# Fitting a minibinder to an ArsR/SmtB transcription factor

The surface covered by this binder is a mostly helical patch on an ArsR/SmtB family transcription factor from Sphingomonas aerolata. Leucine, alanine and valine side chains lie within it, bordered by polar and charged residues. The binder, 69 residues long, meets it mainly through its first two helices and the loop after the second.

Target sequence: MGYLPPMDRERARAALAALGNATRLDMVELIAKAGDAGALPSALADAVGIPRNLLGAHLLVLEKSGIVTAERQGRNRICRIDAPTLSALAEFIEEYSRASDVRQDP

Starting binder: SVEEFKELLLEILEAAGGNVSEKEFGEMVEELEEDVLEDEDEESEEEKEEMLEAVFEIEAEFLKRKAAQ

Backbone model:
Amino acid sequence: MGYLPPMDRERARAALAALGNATRLDMVELIAKAGDAGALPSALADAVGIPRNLLGAHLLVLEKSGIVTAERQGRNRICRIDAPTLSALAEFIEEYSRASDVRQDP
Amino acid sequence: SVEEFKELLLEILEAAGGNVSEKEFGEMVEELEEDVLEDEDEESEEEKEEMLEAVFEIEAEFLKRKAAQ
């Protein structure tokens, strides 16, 4: 357990469902590589190789799950990873591993 | 494809069920509509109309579910 607030089970399920799609996982990797600069939806659609309407729908799933934020900047929306959410999800999953990791002081 | 888009709309509806306000869902609907209308791909007018109709239906279903809460 880290200092991050625990993610409840329903939020974790939604985040996992969002990531459990090949297209959305590709999107997340691309957005993560863009870092602070962020990624444009049109560039994501081009890179993944799908129509913009499908990319937009996938992006909304990621936004609703909390994994991605889309911030309006001028006429564009800039997509970035929400690092706190990903960290909370990682901690949620890791907790299952800790349940089996018993350490004893000799 | 139009079928793939409709499946995504259902995912959005299910994800929104408990935590998304009516105003927030309306904003999501507007973004979906803009994406359909601005798509540079070779989608036919018939396909675009079908996609827009599906977006309208999902918004109506969302509102129906909210009213039942």

All structures and binding effects here are computed estimates that experiments have yet to confirm. Each mutant is made from the working design, the best so far, and compared with it.

## The binder's first two helices

Is it correct to say that M28I outperforms the working design, here the starting binder? Yes, it is predicted to bind better. In helix 2, M28 rests against the target's L60, and isoleucine keeps that contact while also meeting K64. A less flexible, branched side chain may settle more readily on this surface. M28I is carried forward.

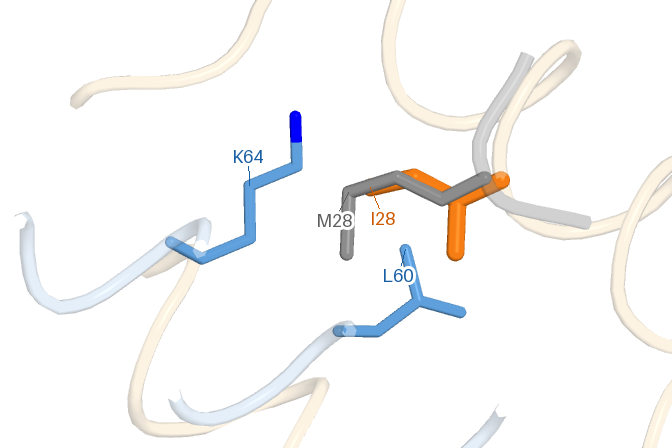
M28I beside the target's L60 and K64, with the old side chain in gray, the new one in orange and target residues in blue. Throughout, dashed lines are the polar contacts of just the one model drawn; the discussion ignores those that don't recur across predictions.

How does the double mutant A15G and E31S stack up against the working design? It is predicted to fall far behind. A15 in helix 1 only grazes the target's V61 and K64, while E31 in helix 2 forms a salt bridge with R77. The mutant has no dependable bound arrangement. Glycine may loosen its helix and serine cannot keep the bridge, but the two effects cannot be separated.

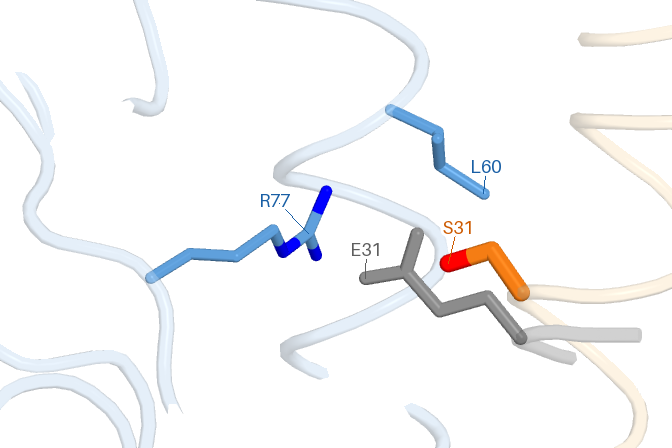
E31S with the target's L60 and R77.

Is K6R bad news for binding? Yes, predicted binding suffers. Neither lysine nor arginine at this helix 1 position makes lasting contact with the target, and both are positive, so the contacts do not explain the decline.

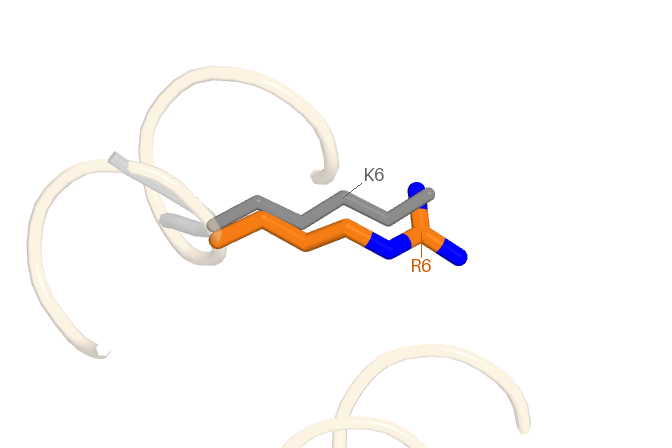
K6R, with no target residue close enough to be drawn.

How does E11D bind compared with the working design? It is expected to bind much more weakly. E11 in helix 1 forms a salt bridge with the target's R24, and with aspartate the binder has no reliable placement. The charge is unchanged but the side chain is one carbon shorter, which suggests that reach matters.

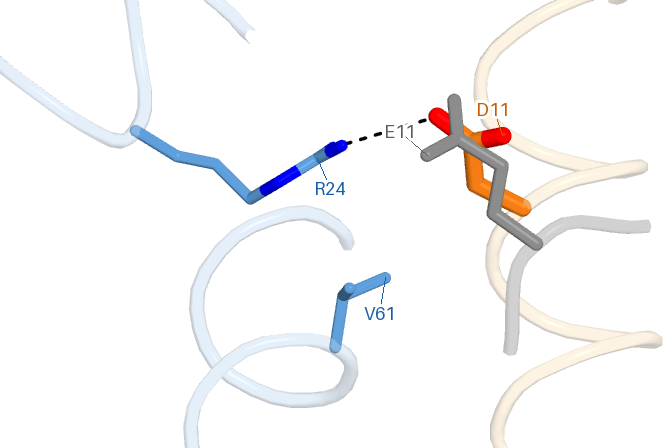
E11D with the target's R24 and V61.

## The loop after helix 2

If E43K is introduced, does binding go down? Yes, predicted binding drops sharply. The loop residue E43 makes a hydrogen bond to the target's N53, and the mutant finds no convincing way to dock. Lysine may be a poor partner for N53, and its positive charge may be unwelcome near the target's R52.

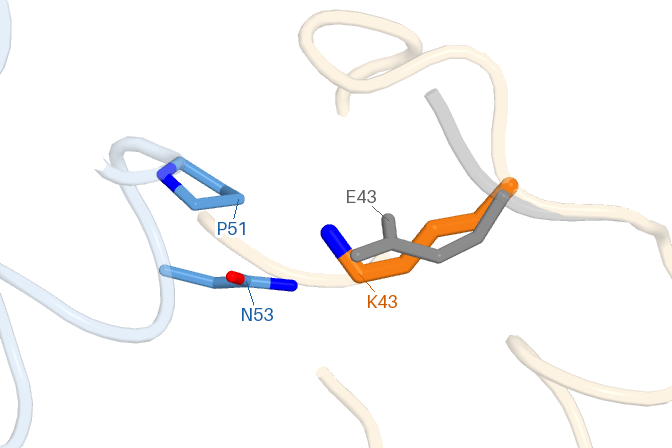
E43K laid onto the earlier design's pose, with the target's P51 and N53.

Should E42N and E43W together be expected to boost binding? No, expect a steep decline. Beforehand, E42 brushes the target's P51 and E43 bonds to N53; afterward, the binder's position is uncertain. Tryptophan may fit poorly here, though the change at 42 could also contribute.

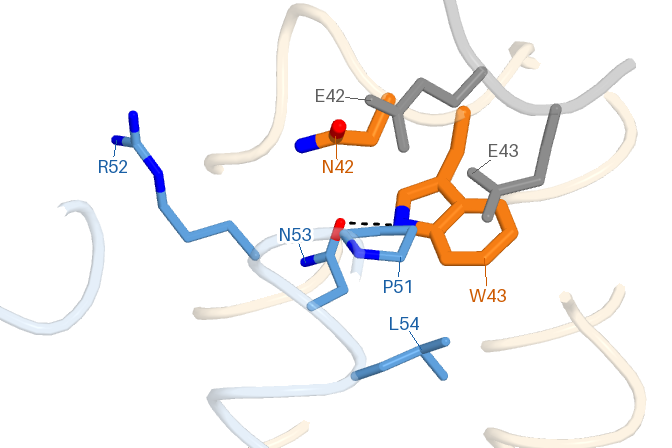
E43W and E42N with the target's P51, R52, N53 and L54.

## The face of helix 1

Is it correct to say that I12V binds better than the working design? Yes, it comes out ahead in the prediction. Valine lies against the target's A57 and L60, just as isoleucine does. Contacts also appear elsewhere: the binder's F5 with N53, A15 with V61 and D35 with R52. Trimming one carbon may let the helices sit closer to the target. I12V joins M28I in the working design.

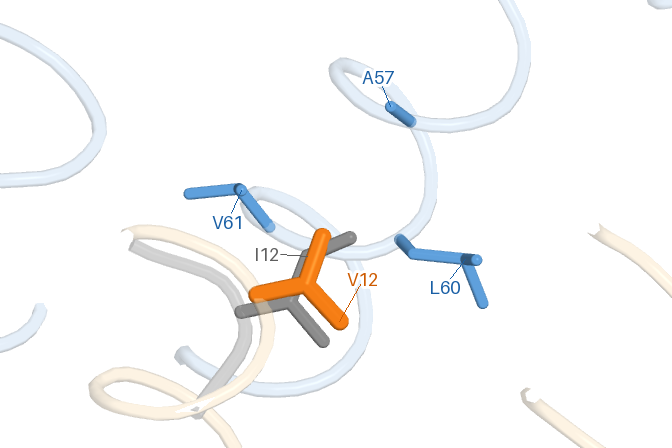
I12V with the target's A57, L60 and V61.

Where does the pair F5Y and E11D stand against the working design? It is behind on predicted binding. Tyrosine keeps the contacts that F5 makes with the target's N53 and L54. Aspartate, however, only skims R24 and V61, so the salt bridge is gone, and the binder's D35 also loses its packing and bridge with R52. This fits the earlier E11D result, although tyrosine's own effect is unknown.

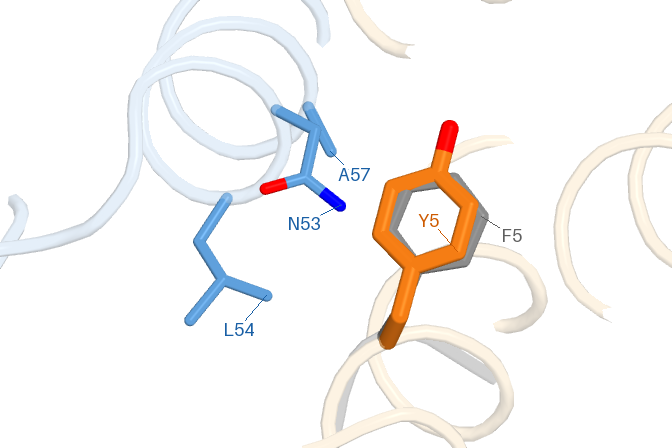
F5Y with the target's N53, L54 and A57.

Does A15Q spell trouble for binding? No, the prediction is about neutral. A15, near the end of helix 1, touches the target's V61. Glutamine reaches the target's A14, V61, K64 and S65 and hydrogen bonds to the backbone of that A14, while the binder's D35 stops packing against R52. More contacts bring no clear gain, and alanine stays.

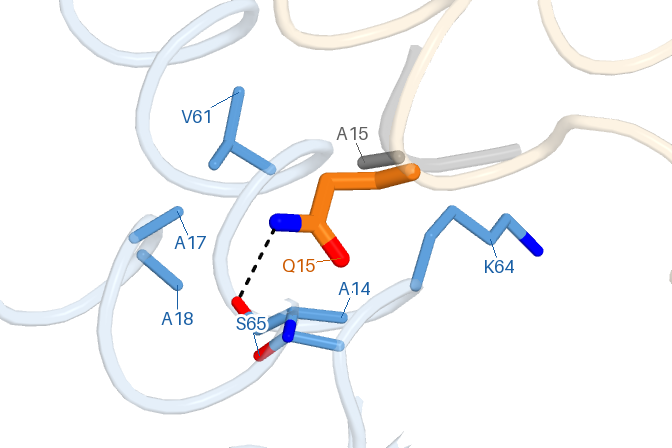
A15Q with the target's A14, V61, K64 and S65.

## Acidic side chains and their neighbors

How does the mutant with D39M and E43L bind relative to the working design? Its modelled binding is much weaker. In the loop, D39 lightly touches the target's P51, R52 and N53, and E43 bonds to N53. With both replaced, no trustworthy complex emerges. Two nonpolar side chains probably suit this polar edge poorly, but neither is tested alone.

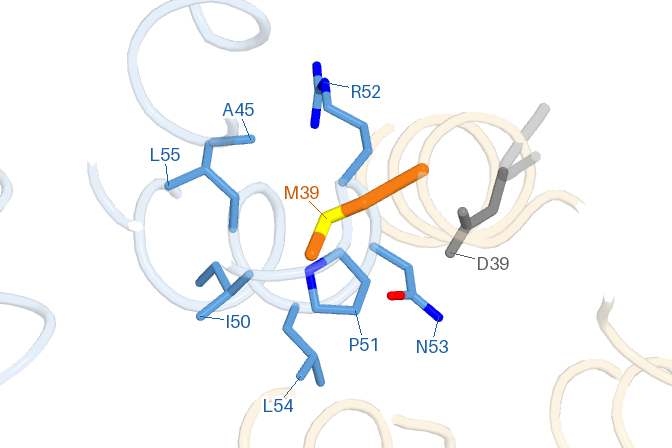
D39M laid onto the earlier design's pose, with nearby target residues including P51, R52 and N53.

Does binding go down with D35S? Yes, it is predicted to drop. D35 in helix 2 lies against the target's R52 and N53 and forms a salt bridge with R52. Short, uncharged serine keeps only the N53 contact, so the lost pairing with arginine is the likely cost.

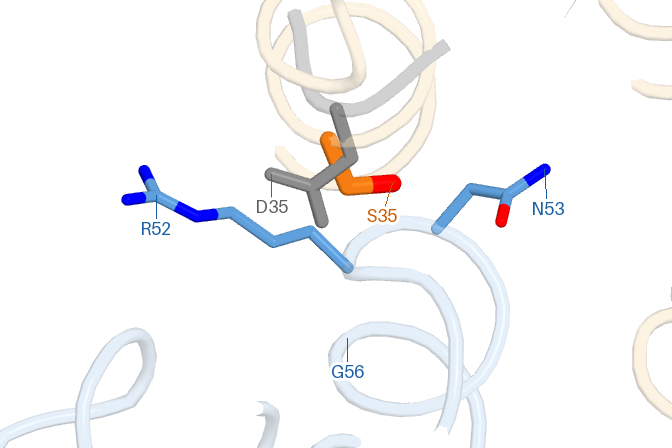
D35S with the target's R52, N53 and G56.

Is a boost likely from E11V combined with I28M? No, a large decline is predicted. Valine at 11 trades the salt bridge with the target's R24 for contact with V61, which the binder's A15 stops touching. Methionine at 28 meets both L60 and K64, so reaching K64 is not unique to isoleucine. The missing bridge is a plausible cause, but this mutant also undoes an earlier favorable change.

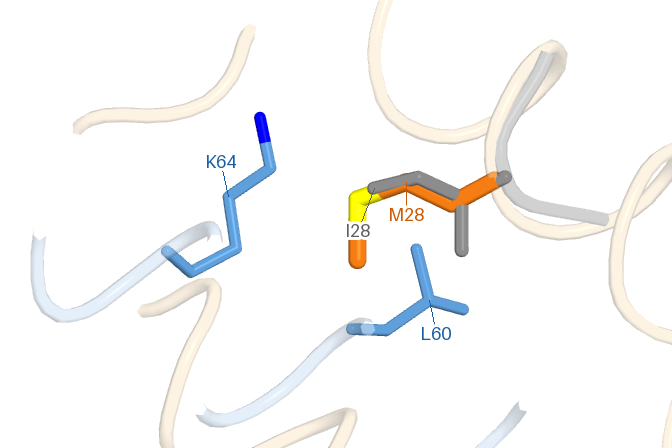
I28M with the target's L60 and K64.

## The nonpolar center

Is it correct to say that L32I outperforms the working design? No, it is predicted to do far worse. L32 in helix 2 sits on the target's A57 and L60, whereas the isoleucine mutant has no well-defined binding position. The two residues are equal in size and both nonpolar, so shape probably matters: isoleucine branches closer to the backbone.

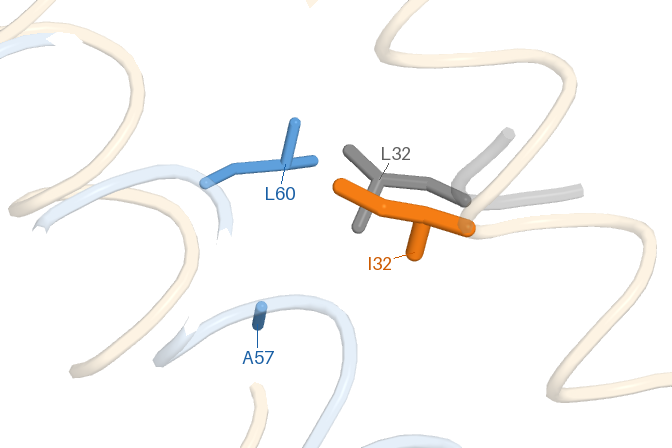
L32I with the target's A57 and L60.

How does V12Q measure up against the working design? It trails far behind in the prediction. V12 covers the target's A57 and L60, and with glutamine the docking becomes unreliable. Isoleucine and valine both fit here, which suggests that a longer side chain with a polar amide is hard to bury.

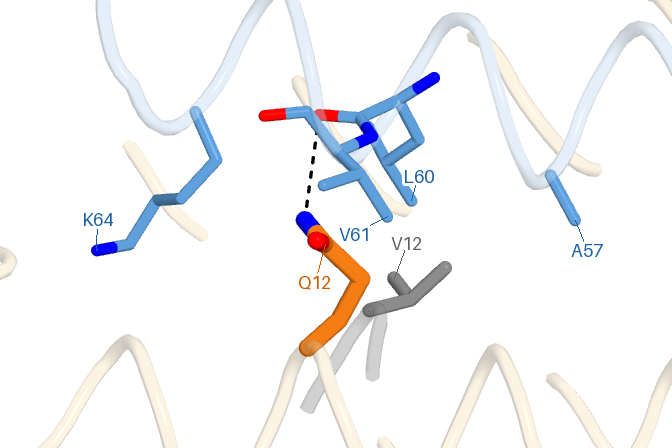
V12Q with the target's A57, L60, V61 and K64.

Are E4K and L32F together bad news? Yes, computed binding suffers badly. E4 in helix 1 makes only glancing contact with the target's L54, while L32 rests on A57 and L60. The mutant settles into no clear arrangement. An aromatic ring may crowd position 32, in keeping with its apparent sensitivity to shape, but the charge reversal at 4 cannot be ruled out.

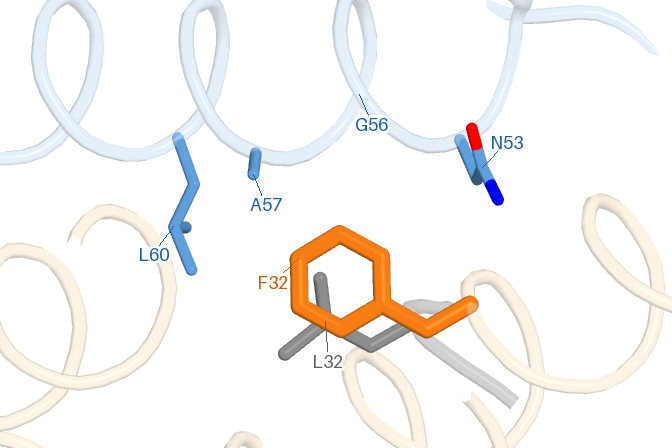
L32F with the target's N53, G56, A57 and L60.

How does L8Q bind next to the working design? It is predicted to bind far more weakly. L8 in helix 1 nestles among the target's L54, A57 and H58, and glutamine leaves the binder without a credible fit. Burying an amide here probably costs interactions with water that the site cannot replace.

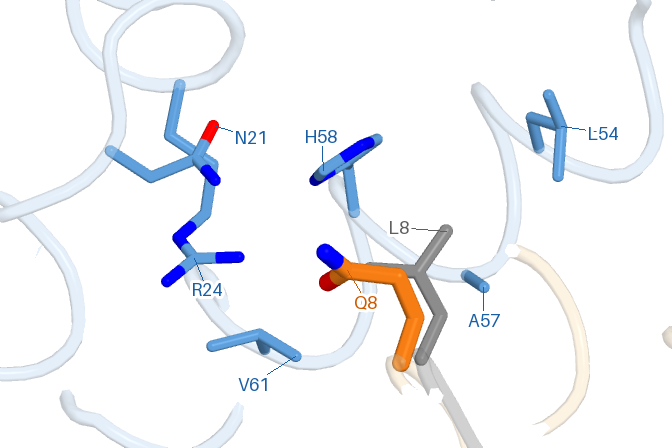
L8Q laid onto the earlier design's pose, with nearby target residues including L54, A57 and H58.

If F5L is introduced, does binding fall? Yes, the model has it falling steeply. The F5 ring in helix 1 lies against the target's N53 and L54, and no firm placement is found with leucine. Tyrosine retains these contacts, so a broad, flat ring may matter more than nonpolar character alone.

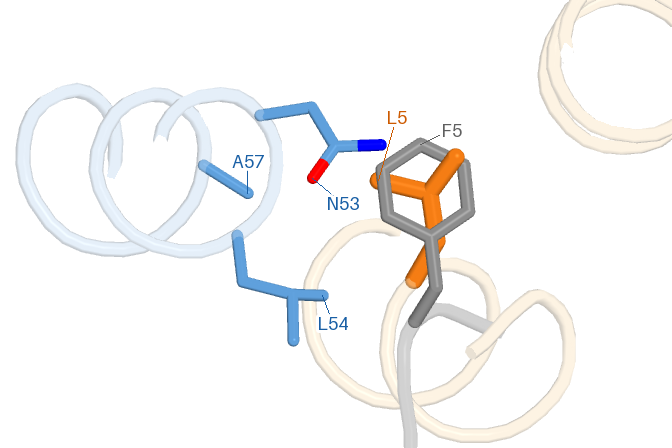
F5L with the target's N53, L54 and A57.

## The rim along helix 2 and the loop

Should E31I with E43Y be expected to boost binding? Yes, a large boost is predicted. E31 forms a salt bridge with the target's R77 but also sits near its like-charged E63. Isoleucine gives up the bridge, removes that likely repulsion and packs against L60 and R77.

In the loop, Y43 keeps the hydrogen bond to the target's N53 and adds packing against it, while the binder's E42 now rests on P51. Like glutamate, tyrosine has a side-chain oxygen that can accept a hydrogen bond, which lysine, tryptophan and leucine lack. Either change could account for much of the gain, and both are carried forward.

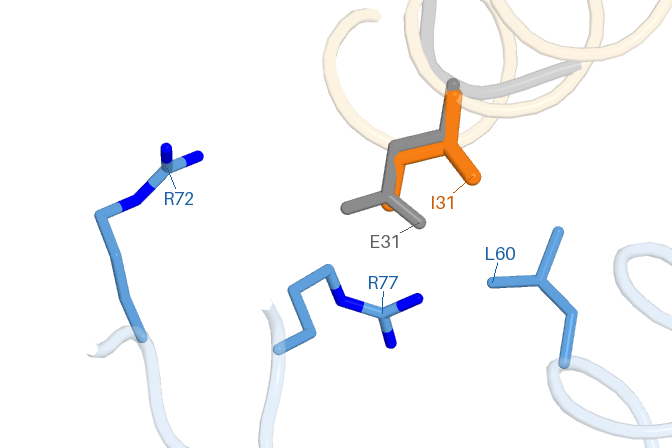
E31I with the target's L60, R72 and R77.

Is it correct to say that D35N improves on the working design? No, its predicted binding is far weaker. Asparagine still touches the target's N53 but loses both the packing and the salt bridge with R52. Since it is nearly the same shape as aspartate, this result and D35S point to the negative charge as the important feature.

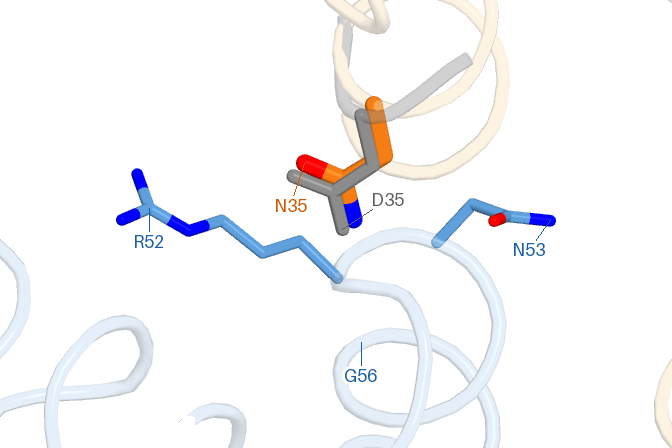
D35N with the target's R52, N53 and G56.

## The whole interface

The best design overall carries I12V, M28I, E31I and E43Y. It is predicted to bind far better than the starting binder, and its interface is modelled with confidence.

Final binder: SVEEFKELLLEVLEAAGGNVSEKEFGEIVEILEEDVLEDEDEYSEEEKEEMLEAVFEIEAEFLKRKAAQ

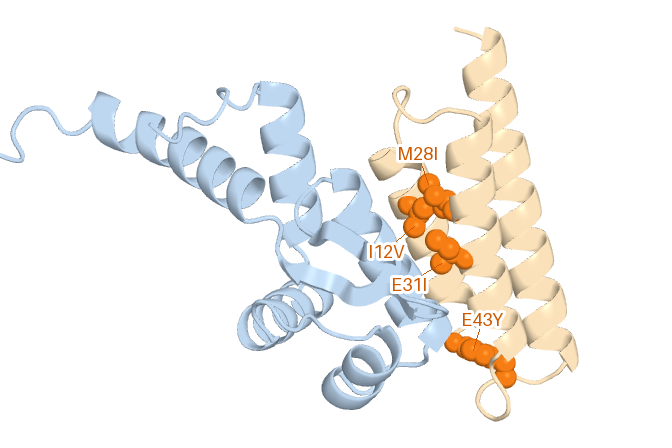
The final complex, with the target in pale blue, the binder in pale orange and the side chains that differ from the start as orange spheres.

The predictions favor a closely fitted nonpolar center over the target's L54, A57 and L60. On the binder, that means an aromatic ring at 5, leucine at 8 and 32, compact valine at 12 and isoleucine at 28. Position 15 accepts alanine or glutamine about equally.

Around that center, they favor two acidic anchors on the binder: glutamate at 11, long enough to reach the target's R24, and aspartate at 35, paired with R52. Nonpolar I31 against the target's L60 and R77 and hydrogen-bonding Y43 against N53 are favored as a pair.

The changes they discourage are polar amides at binder positions 8 and 12, leucine at 5, isoleucine at 32, lysine at 43, arginine at 6, a shorter acid at 11 and loss of the charge at 35. Against this target, even a seemingly conservative swap can carry a large predicted cost when it alters a side chain's shape, reach or charge.